# Mutating a nanobody against a plant BAG domain

The target, a BAG domain-containing protein from flowering plants (Mesangiospermae): MRKNSRIQSAHRAISSVTMEVDKLAEQVSAIEKSISSGIKVPEVQITTLIEMLMRQALKLDSISAEGDATSLKNLQGKRVQKCVETLDVLKISNAKVKPVIVTTKWETFDPPRALAQWEIFD

The starting nanobody: EVQLQASGGGFVQPGGSLRLSCAASGSTSSTYAIGWFRQAPGKEREFVSAIEWRGDDISYYADSVKGRFTISRDNSKNTVYLQMNSLRAEDTATYYCAPRHLIYRSSSFDYWGQGTQVTVSS

Here is the predicted structure of the unmutated complex.
């Protein structure tokens, strides 16, 4: 195997991971923005994103990088780690977000007392 | 906290086979993957293989072992196996298994435990 071919293969694999991490990081930012605005997100959305990021971490672990590819691999590894750490903190913050009961009146819906309807008809 | 115990090492001739075992005890609730690493004298530790601990049996391999090593798991026995075939002198090393968790102070895998020696010699 030619040395140049192996270096190019590592760079392509790291580039693929980088593209996926870029997409996942955008989703992390979106979740962070939602929670900081007081909007609760489904917990499964957070845990699924953690799983997807951890898969990228495992892909990176499996790439044997040399030369310049080593610094690129390490950079993406740090990005994944930071994203996962952020999501762990957001999971805690998200759990503390209180439901907005006023926007979902069905949860506070009592049957109307027979005030207007009953008394009017008689 | 998960605790891992590696075993199954030994002496083998080139072209031979060995199967390593990594038995897990304690809680695996925070474990995303279990991985195998190796270290030969005077060399840095290197990634060998990893398997996702939950969900599908998604496996990862270093290029140097692809096609020769197979990782598998048996969750009923809390054990991960590394089947090593077509062994070469360059596979001589102490082999360690380690968990991969969400939160790390290091970049990849924590807790190395005791390793198991694999020696490939004619």
């Amino acid at each position: 195997m030619r040395k140049n071919s192996r270096i190019q293969s590592a760079h392509r694999a790291i580039s693929s991971v980088t593209m996926e991490v870029d997409k996942l990081a955008e989703q992390v930012s979106a979740i962070e923005k939602s929670i900081s605005s007081g909007i609760k997100v489904p917990e499964v959305q957070i845990t699924t994103l953690i799983e997807m990021l951890m898969r990228q971490a495992l892909k990176l672990d499996s790439i044997s990088a040399e030369g310049d590819a080593t610094s690129l691999k390490n950079l993406q590894g740090k990005r994944v780690q930071k994203c996962v750490e952020t999501l762990d903190v957001l999971k805690i913050s998200n759990a503390k977000v209180k439901p907005v009961i006023v926007t979902t009146k069905w949860e506070t819906f009592d049957p109307p007392r027979a005030l207007a309807q009953w008394e009017i008809f008689d | 906290e998960v605790q891992l115990q590696a075993s199954g090492g030994g002496f083998v001739q080139p072209g031979g086979s060995l199967r390593l075992s990594c038995a897990a005890s304690g809680s695996t609730s925070s474990t995303y993957a279990i991985g195998w690493f190796r270290q030969a004298p005077g060399k840095e530790r290197e990634f060998v293989s990893a398997i996702e601990w939950r969900g599908d049996d998604i496996s990862y391999y270093a290029d140097s072992v692809k096609g020769r090593f197979t990782i598998s798991r048996d969750n009923s026995k809390n054990t991960v196996y590394l089947q090593m075939n077509s062994l070469r002198a360059e596979d001589t090393a102490t082999y360690y298994c380690a968990p991969r968790h969400l939160i790390y102070r290091s970049s990849s895998f924590d807790y190395w435990g005791q390793g198991t020696q694999v020696t490939v010699s004619s």

The site is mostly helical. Its nonpolar target residues, such as Met54, Leu58 and Val84, lie among charged ones, including Glu51, Arg55 and Asp61. The binder meets it with all three CDR loops and part of its framework. Numbering runs sequentially along each chain, without an antibody scheme. All structures and binding effects here are computed, and none is measured. Each design is made from, and compared with, the parent sequence, meaning the best so far.

Design 1. The mutation is Ile58 to Trp, in the binder's CDR2, where the isoleucine rests against target Arg55. The predicted outcome is about the same affinity. Tryptophan meets the same arginine and finds no other partner, so its extra bulk appears to add little. The parent sequence stays.

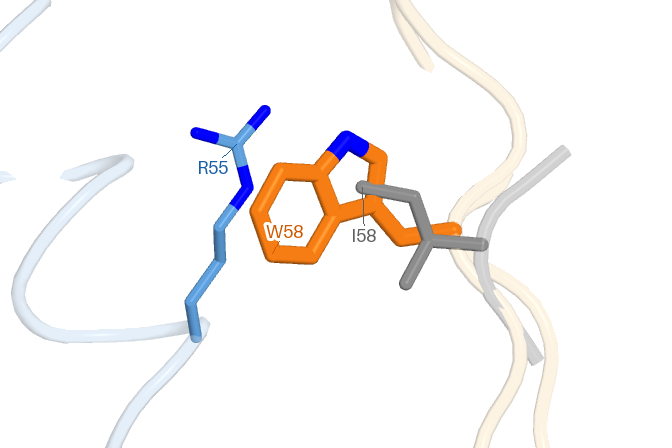
Ile58 to Trp beside target Arg55, with the old side chain gray, the new one orange and target residues blue. Throughout, dashed lines are the polar contacts of just the one model drawn; only those that persist from model to model count as bonds in the text.

Design 2. Binder Tyr104, in CDR3, makes a backbone hydrogen bond to target Gln81. In this binder, Tyr104 to Trp is predicted to boost binding. The tryptophan lies across target Met54, Ala57, Val80, Gln81 and Val84, and covering this largely nonpolar patch probably explains the gain. Elsewhere, binder Asp63 gains a hydrogen bond to target Ser64. This design becomes the parent sequence.

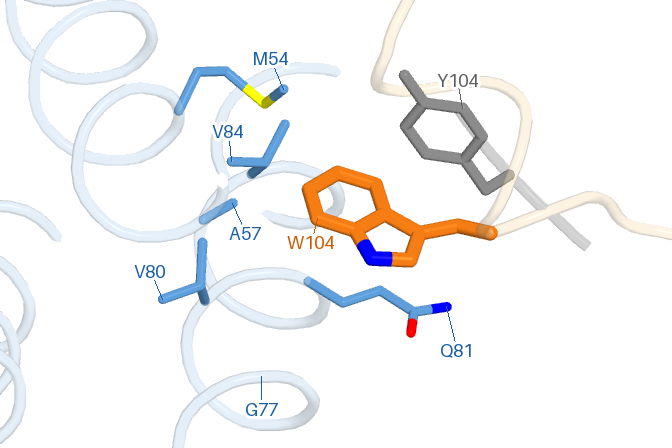
Tyr104 to Trp with target Met54, Ala57, Val80, Gln81 and Val84.

Design 3. Binder Arg100, in CDR3, lies along target Met54 and Leu58 and forms a salt bridge with target Asp61. The Arg100 to Ser variant is expected to bind far worse. Serine only grazes Met54. It seems too short either to cover the nonpolar surface or to reach the aspartate, and the mutation is dropped.

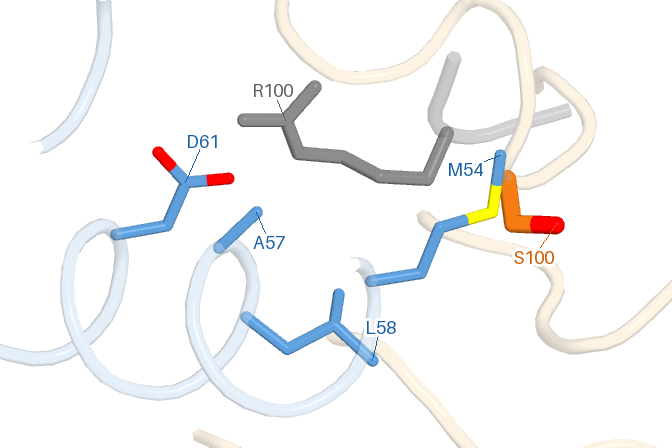
Arg100 to Ser with target Met54, Ala57, Leu58 and Asp61.

Design 4. Binder Glu52, in CDR2, forms a salt bridge with target Arg55. When introduced into this binder, Glu52 to Phe impairs predicted binding. The ring touches target Glu51, Met54, Arg55 and Leu58, but cannot pair with a charge. The added contact apparently fails to repay the lost salt bridge, and Glu52 stays.

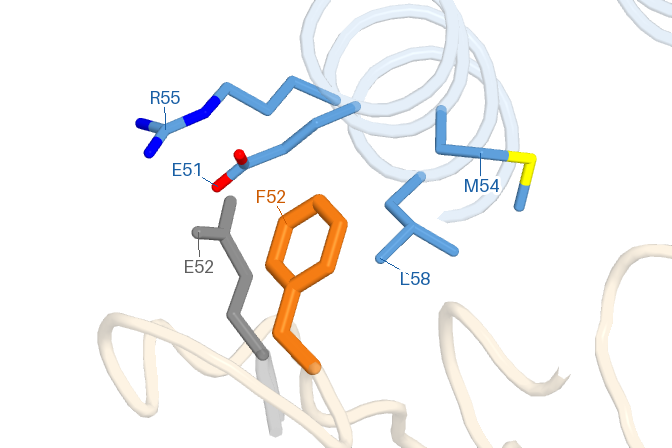
Glu52 to Phe with target Glu51, Met54, Arg55 and Leu58.

Design 5. Binder Ile103, in CDR3, has no steady target contact in the parent sequence. The thing to know about Ile103 to Tyr here is that it weakens the modelled interaction. The tyrosine just brushes target Asp88, while the binder loses Asp63's hydrogen bond to target Ser64 and Arg100's packing against target Asp61. In this setting the ring may disturb the fit without finding a firm partner, and it is not kept.

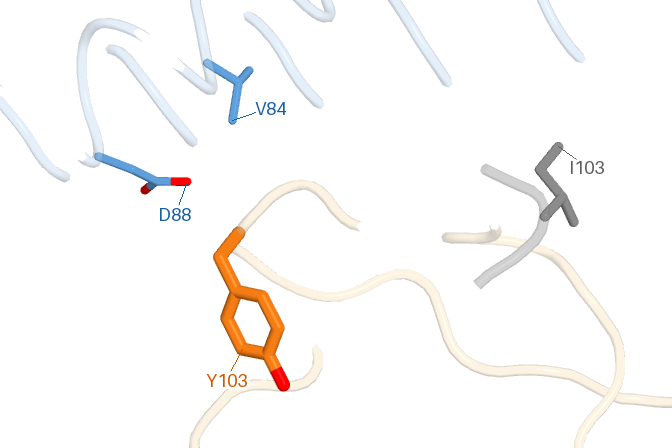
Ile103 to Tyr near target Val84 and Asp88, with the old binder laid onto the new pose.

Design 6. Three binder mutations come together: Tyr32 to His in CDR1, Glu52 to Leu and Trp104 to Ala. Tyr32 touches target Glu51 and Met54, Glu52 pairs with target Arg55, and Trp104 covers the nonpolar patch. Set against the parent sequence, the variant has inferior predicted binding. The binder shifts: His32 hydrogen-bonds to target Asp88, Leu52 meets target Met54 and Leu58, and binder Asp56 takes over the salt bridge. Ala104 hardly reaches the target. Losing the large ring is a plausible cost, but the mutations cannot be separated, and none is kept.

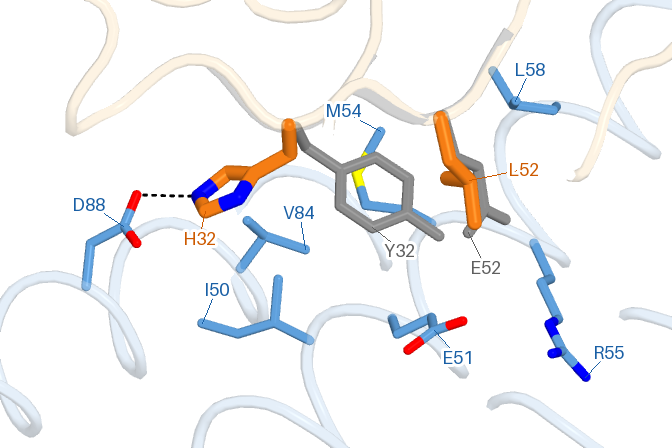
Tyr32 to His and Glu52 to Leu with target Glu51, Met54, Arg55, Leu58 and Asp88, the old binder laid onto the new pose.

Design 7. The mutation is Ala50 to Phe, in the binder's CDR2, where alanine is in faint contact with target Leu58. The predicted outcome is a large loss of affinity. The ring reaches target Leu58, Asp61 and Ser62, but binder Tyr32, Phe47 and Asp63 each lose a contact. There is probably too little room for it without displacing its neighbors, so Ala50 stays.

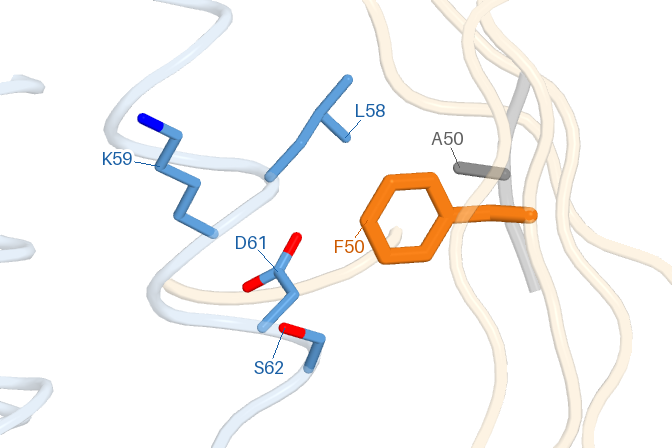
Ala50 to Phe with target Leu58, Lys59, Asp61 and Ser62.

Design 8. The binder takes Tyr32 to Ile, Glu52 to Asp and Arg100 to Tyr. The old residues respectively contact target Glu51 and Met54, pair with Arg55, and span Met54, Leu58 and Asp61. Together, the mutations reduce predicted binding. Ile32 and Asp52 keep their predecessors' partners, while Tyr100 lies against target Met54, Ala57 and Leu58 and hydrogen-bonds to Asp61. These contacts do not explain the loss or single out a cause. The parent sequence stays.

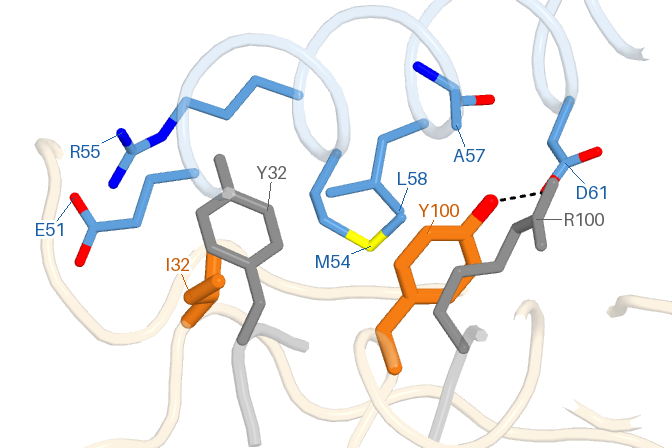
Arg100 to Tyr and Tyr32 to Ile with target Glu51, Met54, Arg55, Leu58 and Asp61.

Design 9. Binder Trp104 covers the target patch around Met54, Val80 and Val84. The Trp104 to Phe variant is expected to bind worse. Phenylalanine leaves the patch and settles against target Glu85. Since tyrosine also trails tryptophan, the position seems to want the larger double ring, which is retained.

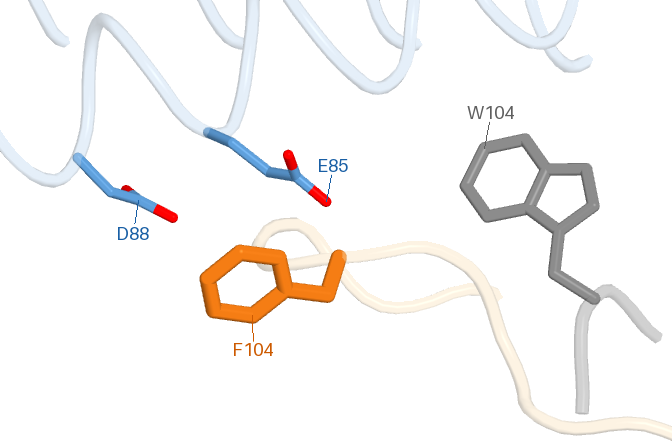
Trp104 to Phe near target Glu85 and Asp88, with the old binder laid onto the new pose.

Design 10. The binder mutations are Ala33 to Tyr in CDR1, Ala50 to Val and Arg100 to Lys. Both alanines face target Leu58, Ala50 only lightly, and Arg100 spans target Met54, Leu58 and Asp61. Introduced together, they severely impair predicted binding. No reliable pose emerges, so new contacts cannot be read. Crowding around Leu58 is one possibility, but no single mutation can be blamed, and all are dropped.

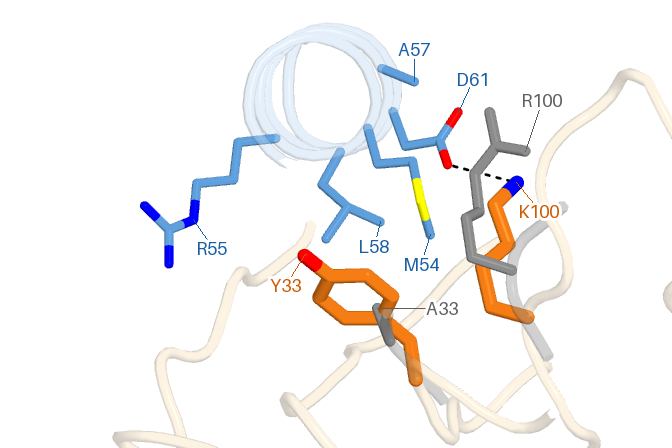
Arg100 to Lys and Ala33 to Tyr with target Met54, Arg55, Leu58 and Asp61.

Design 11. Binder Tyr32 rests against target Glu51 and Met54. Tyr32 to Glu greatly weakens the modelled interaction, and the binder can no longer be placed with confidence. A likely reason is repulsion between the new negative charge and target Glu51. The mutation is dropped.

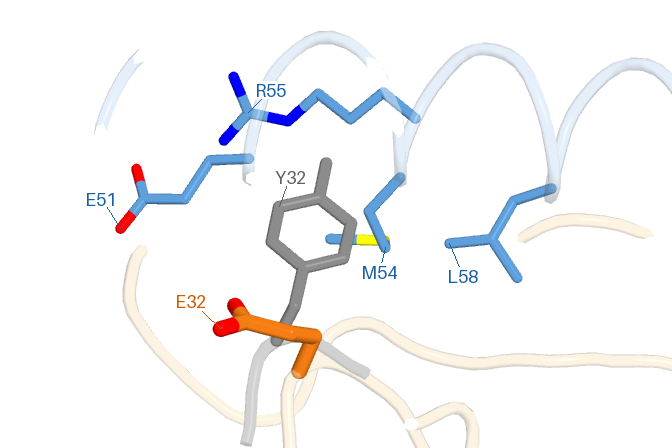
Tyr32 to Glu with target Glu51, Met54, Arg55 and Leu58.

Design 12. The binder takes Tyr32 to Thr, Glu52 to Gln and Arg100 to Glu, replacing its contacts with target Glu51 and Met54 and its salt bridges to target Arg55 and Asp61. Against the parent sequence, predicted binding is far inferior, and the pose is uncertain. Removing both charge pairs and putting an acid beside Asp61 could each contribute. None of the three is kept.

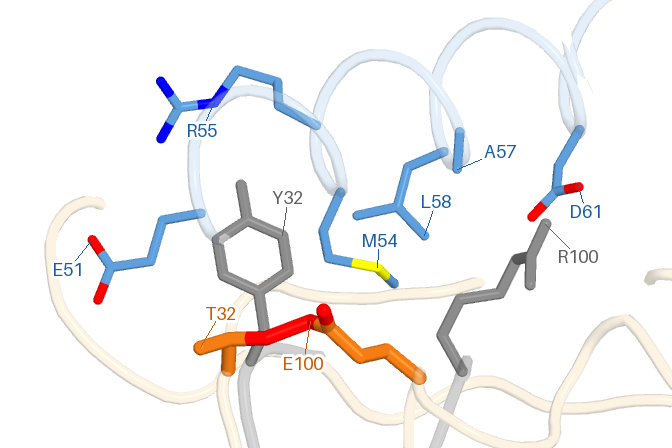
Arg100 to Glu and Tyr32 to Thr with target Glu51, Met54, Arg55, Leu58 and Asp61, the variant laid onto the earlier design's pose.

Design 13. The mutation is Ala33 to Phe, where the binder's alanine sits against target Leu58. The predicted outcome is a loss of affinity. The ring adds target Met54 and Arg55, but binder Tyr32 loses target Met54, and binder Tyr60 loses target Lys59. As at position 50, a ring seems to gain contacts at its neighbors' expense, and it is not kept.

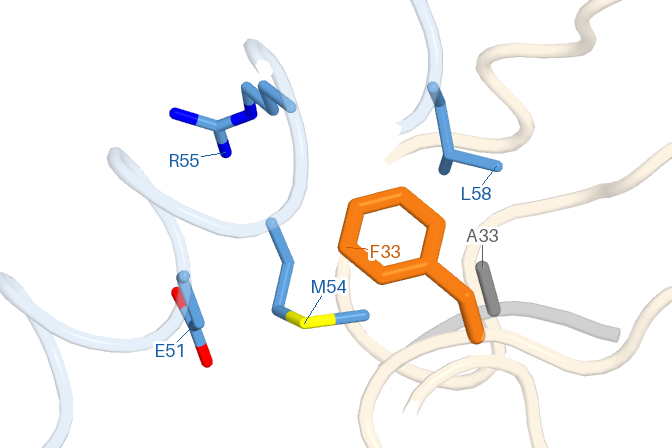
Ala33 to Phe with target Glu51, Met54, Arg55 and Leu58.

Design 14. Binder Arg100 reaches across target Met54 and Leu58 to Asp61. In this binder, Arg100 to Thr sharply reduces predicted binding. Threonine touches only Leu58. Like serine, it is probably too short to do both the nonpolar and the polar job, so the parent sequence stays.

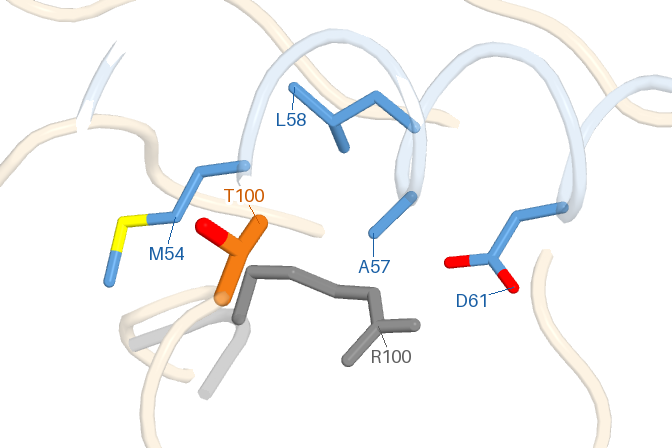
Arg100 to Thr with target Met54, Ala57, Leu58 and Asp61.

Design 15. Binder Arg100, with the same contacts to target Met54, Leu58 and Asp61, is again the only residue changed. The Arg100 to Tyr variant is expected to bind better. The ring covers target Met54, Ala57 and Leu58, and the tyrosine hydrogen-bonds to Asp61 and the backbone of Ala57. Reach and a hydrogen-bond donor thus seem to matter more than positive charge. The loss in design 8 now points to its other mutations, separately or in combination. This design becomes the parent sequence.

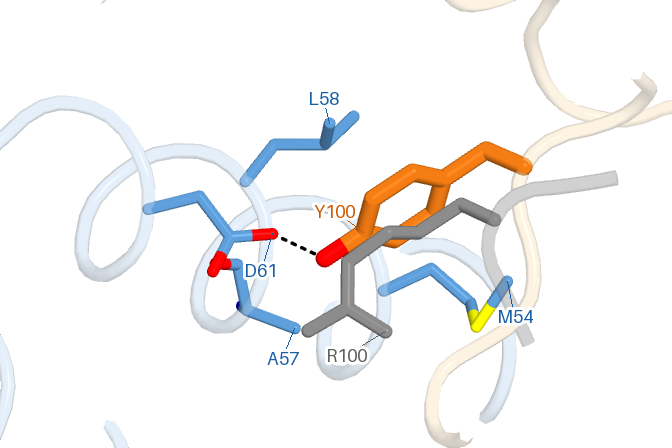
Arg100 to Tyr with target Met54, Ala57, Leu58 and Asp61.

Design 16. The binder mutations are Ala33 to Gly, Tyr100 to His and, in CDR3, Arg105 to Tyr. Ala33 grazes target Leu58, Tyr100 spans target Met54 to Asp61, and Arg105 forms a salt bridge with Asp61 while lying near the like charge of target Lys73. Together they severely impair predicted binding, leaving no dependable pose. Changing two partners of Asp61 at once may be responsible, though nothing isolates the cause. All are dropped.

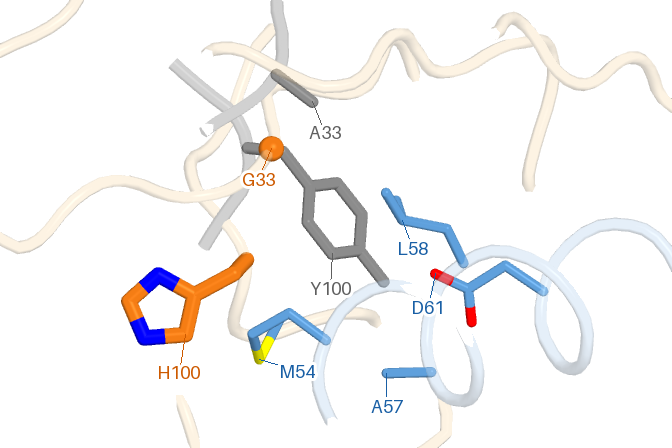
Tyr100 to His and Ala33 to Gly with target Met54, Ala57, Leu58 and Asp61.

Design 17. The binder takes Tyr32 to Lys, Ala33 to Val and Ile103 to Tyr. Tyr32 touches target Glu51, Met54 and Leu58, while Ala33 and Ile103 only skim target Leu58 and Gln81, respectively. The combination strengthens the modelled interaction. Lys32 forms a salt bridge with Glu51, Val33 fits against Leu58, and Tyr103 meets Gln81 and hydrogen-bonds to target Glu85. Each could help, but none can be credited alone. Tyr103 lowered predicted binding in design 5, so it either depends on its surroundings or is carried by the others. All three mutations are kept.

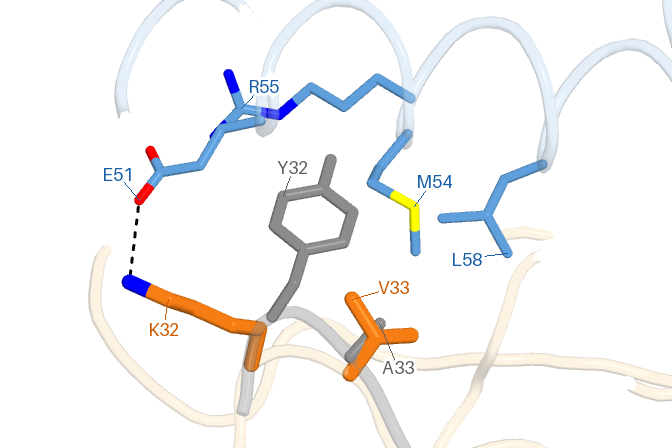
Tyr32 to Lys and Ala33 to Val with target Glu51, Met54, Arg55 and Leu58.

The best overall is design 17, which is predicted to bind far better than the starting nanobody and has a confidently modelled interface. It carries Tyr32 to Lys, Ala33 to Val, Arg100 to Tyr, Ile103 to Tyr and Tyr104 to Trp.

Its sequence: EVQLQASGGGFVQPGGSLRLSCAASGSTSSTKVIGWFRQAPGKEREFVSAIEWRGDDISYYADSVKGRFTISRDNSKNTVYLQMNSLRAEDTATYYCAPYHLYWRSSSFDYWGQGTQVTVSS

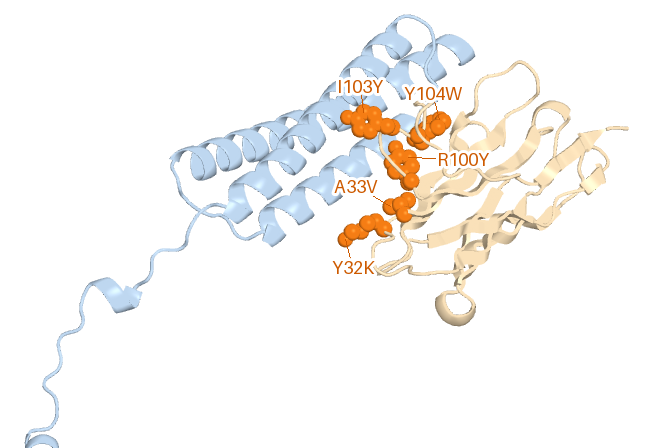
The final complex, with the target pale blue, the binder pale orange and the side chains that differ from the start as orange spheres.

For this target, the predictions favor covering Met54 and Leu58 while giving polar partners to the charges around them. Binder position 100 is central and wants a long side chain that also reaches target Asp61, with tyrosine ahead of arginine. Position 104 favors tryptophan, although its contacts move: in the final model it joins Tyr100 and Arg105 in bonding to Asp61. Binder Glu52 suits target Arg55, and the best combination adds Lys32 opposite target Glu51, a modest Val33 against Leu58 and Tyr103 beside Glu85. Binder Leu102 covers target Met54 and Val84, while framework Phe47, Tyr60, Tyr61 and Asp63 hold the target stretch from Leu58 to Ser64, though none of these five was varied.

The predictions argue against short side chains at binder position 100, an acid at 32, bulky rings at 33 and 50, and trading the salt bridge at 52 for nonpolar contact. Extra contact seems to pay only when the neighboring residues can still do their jobs.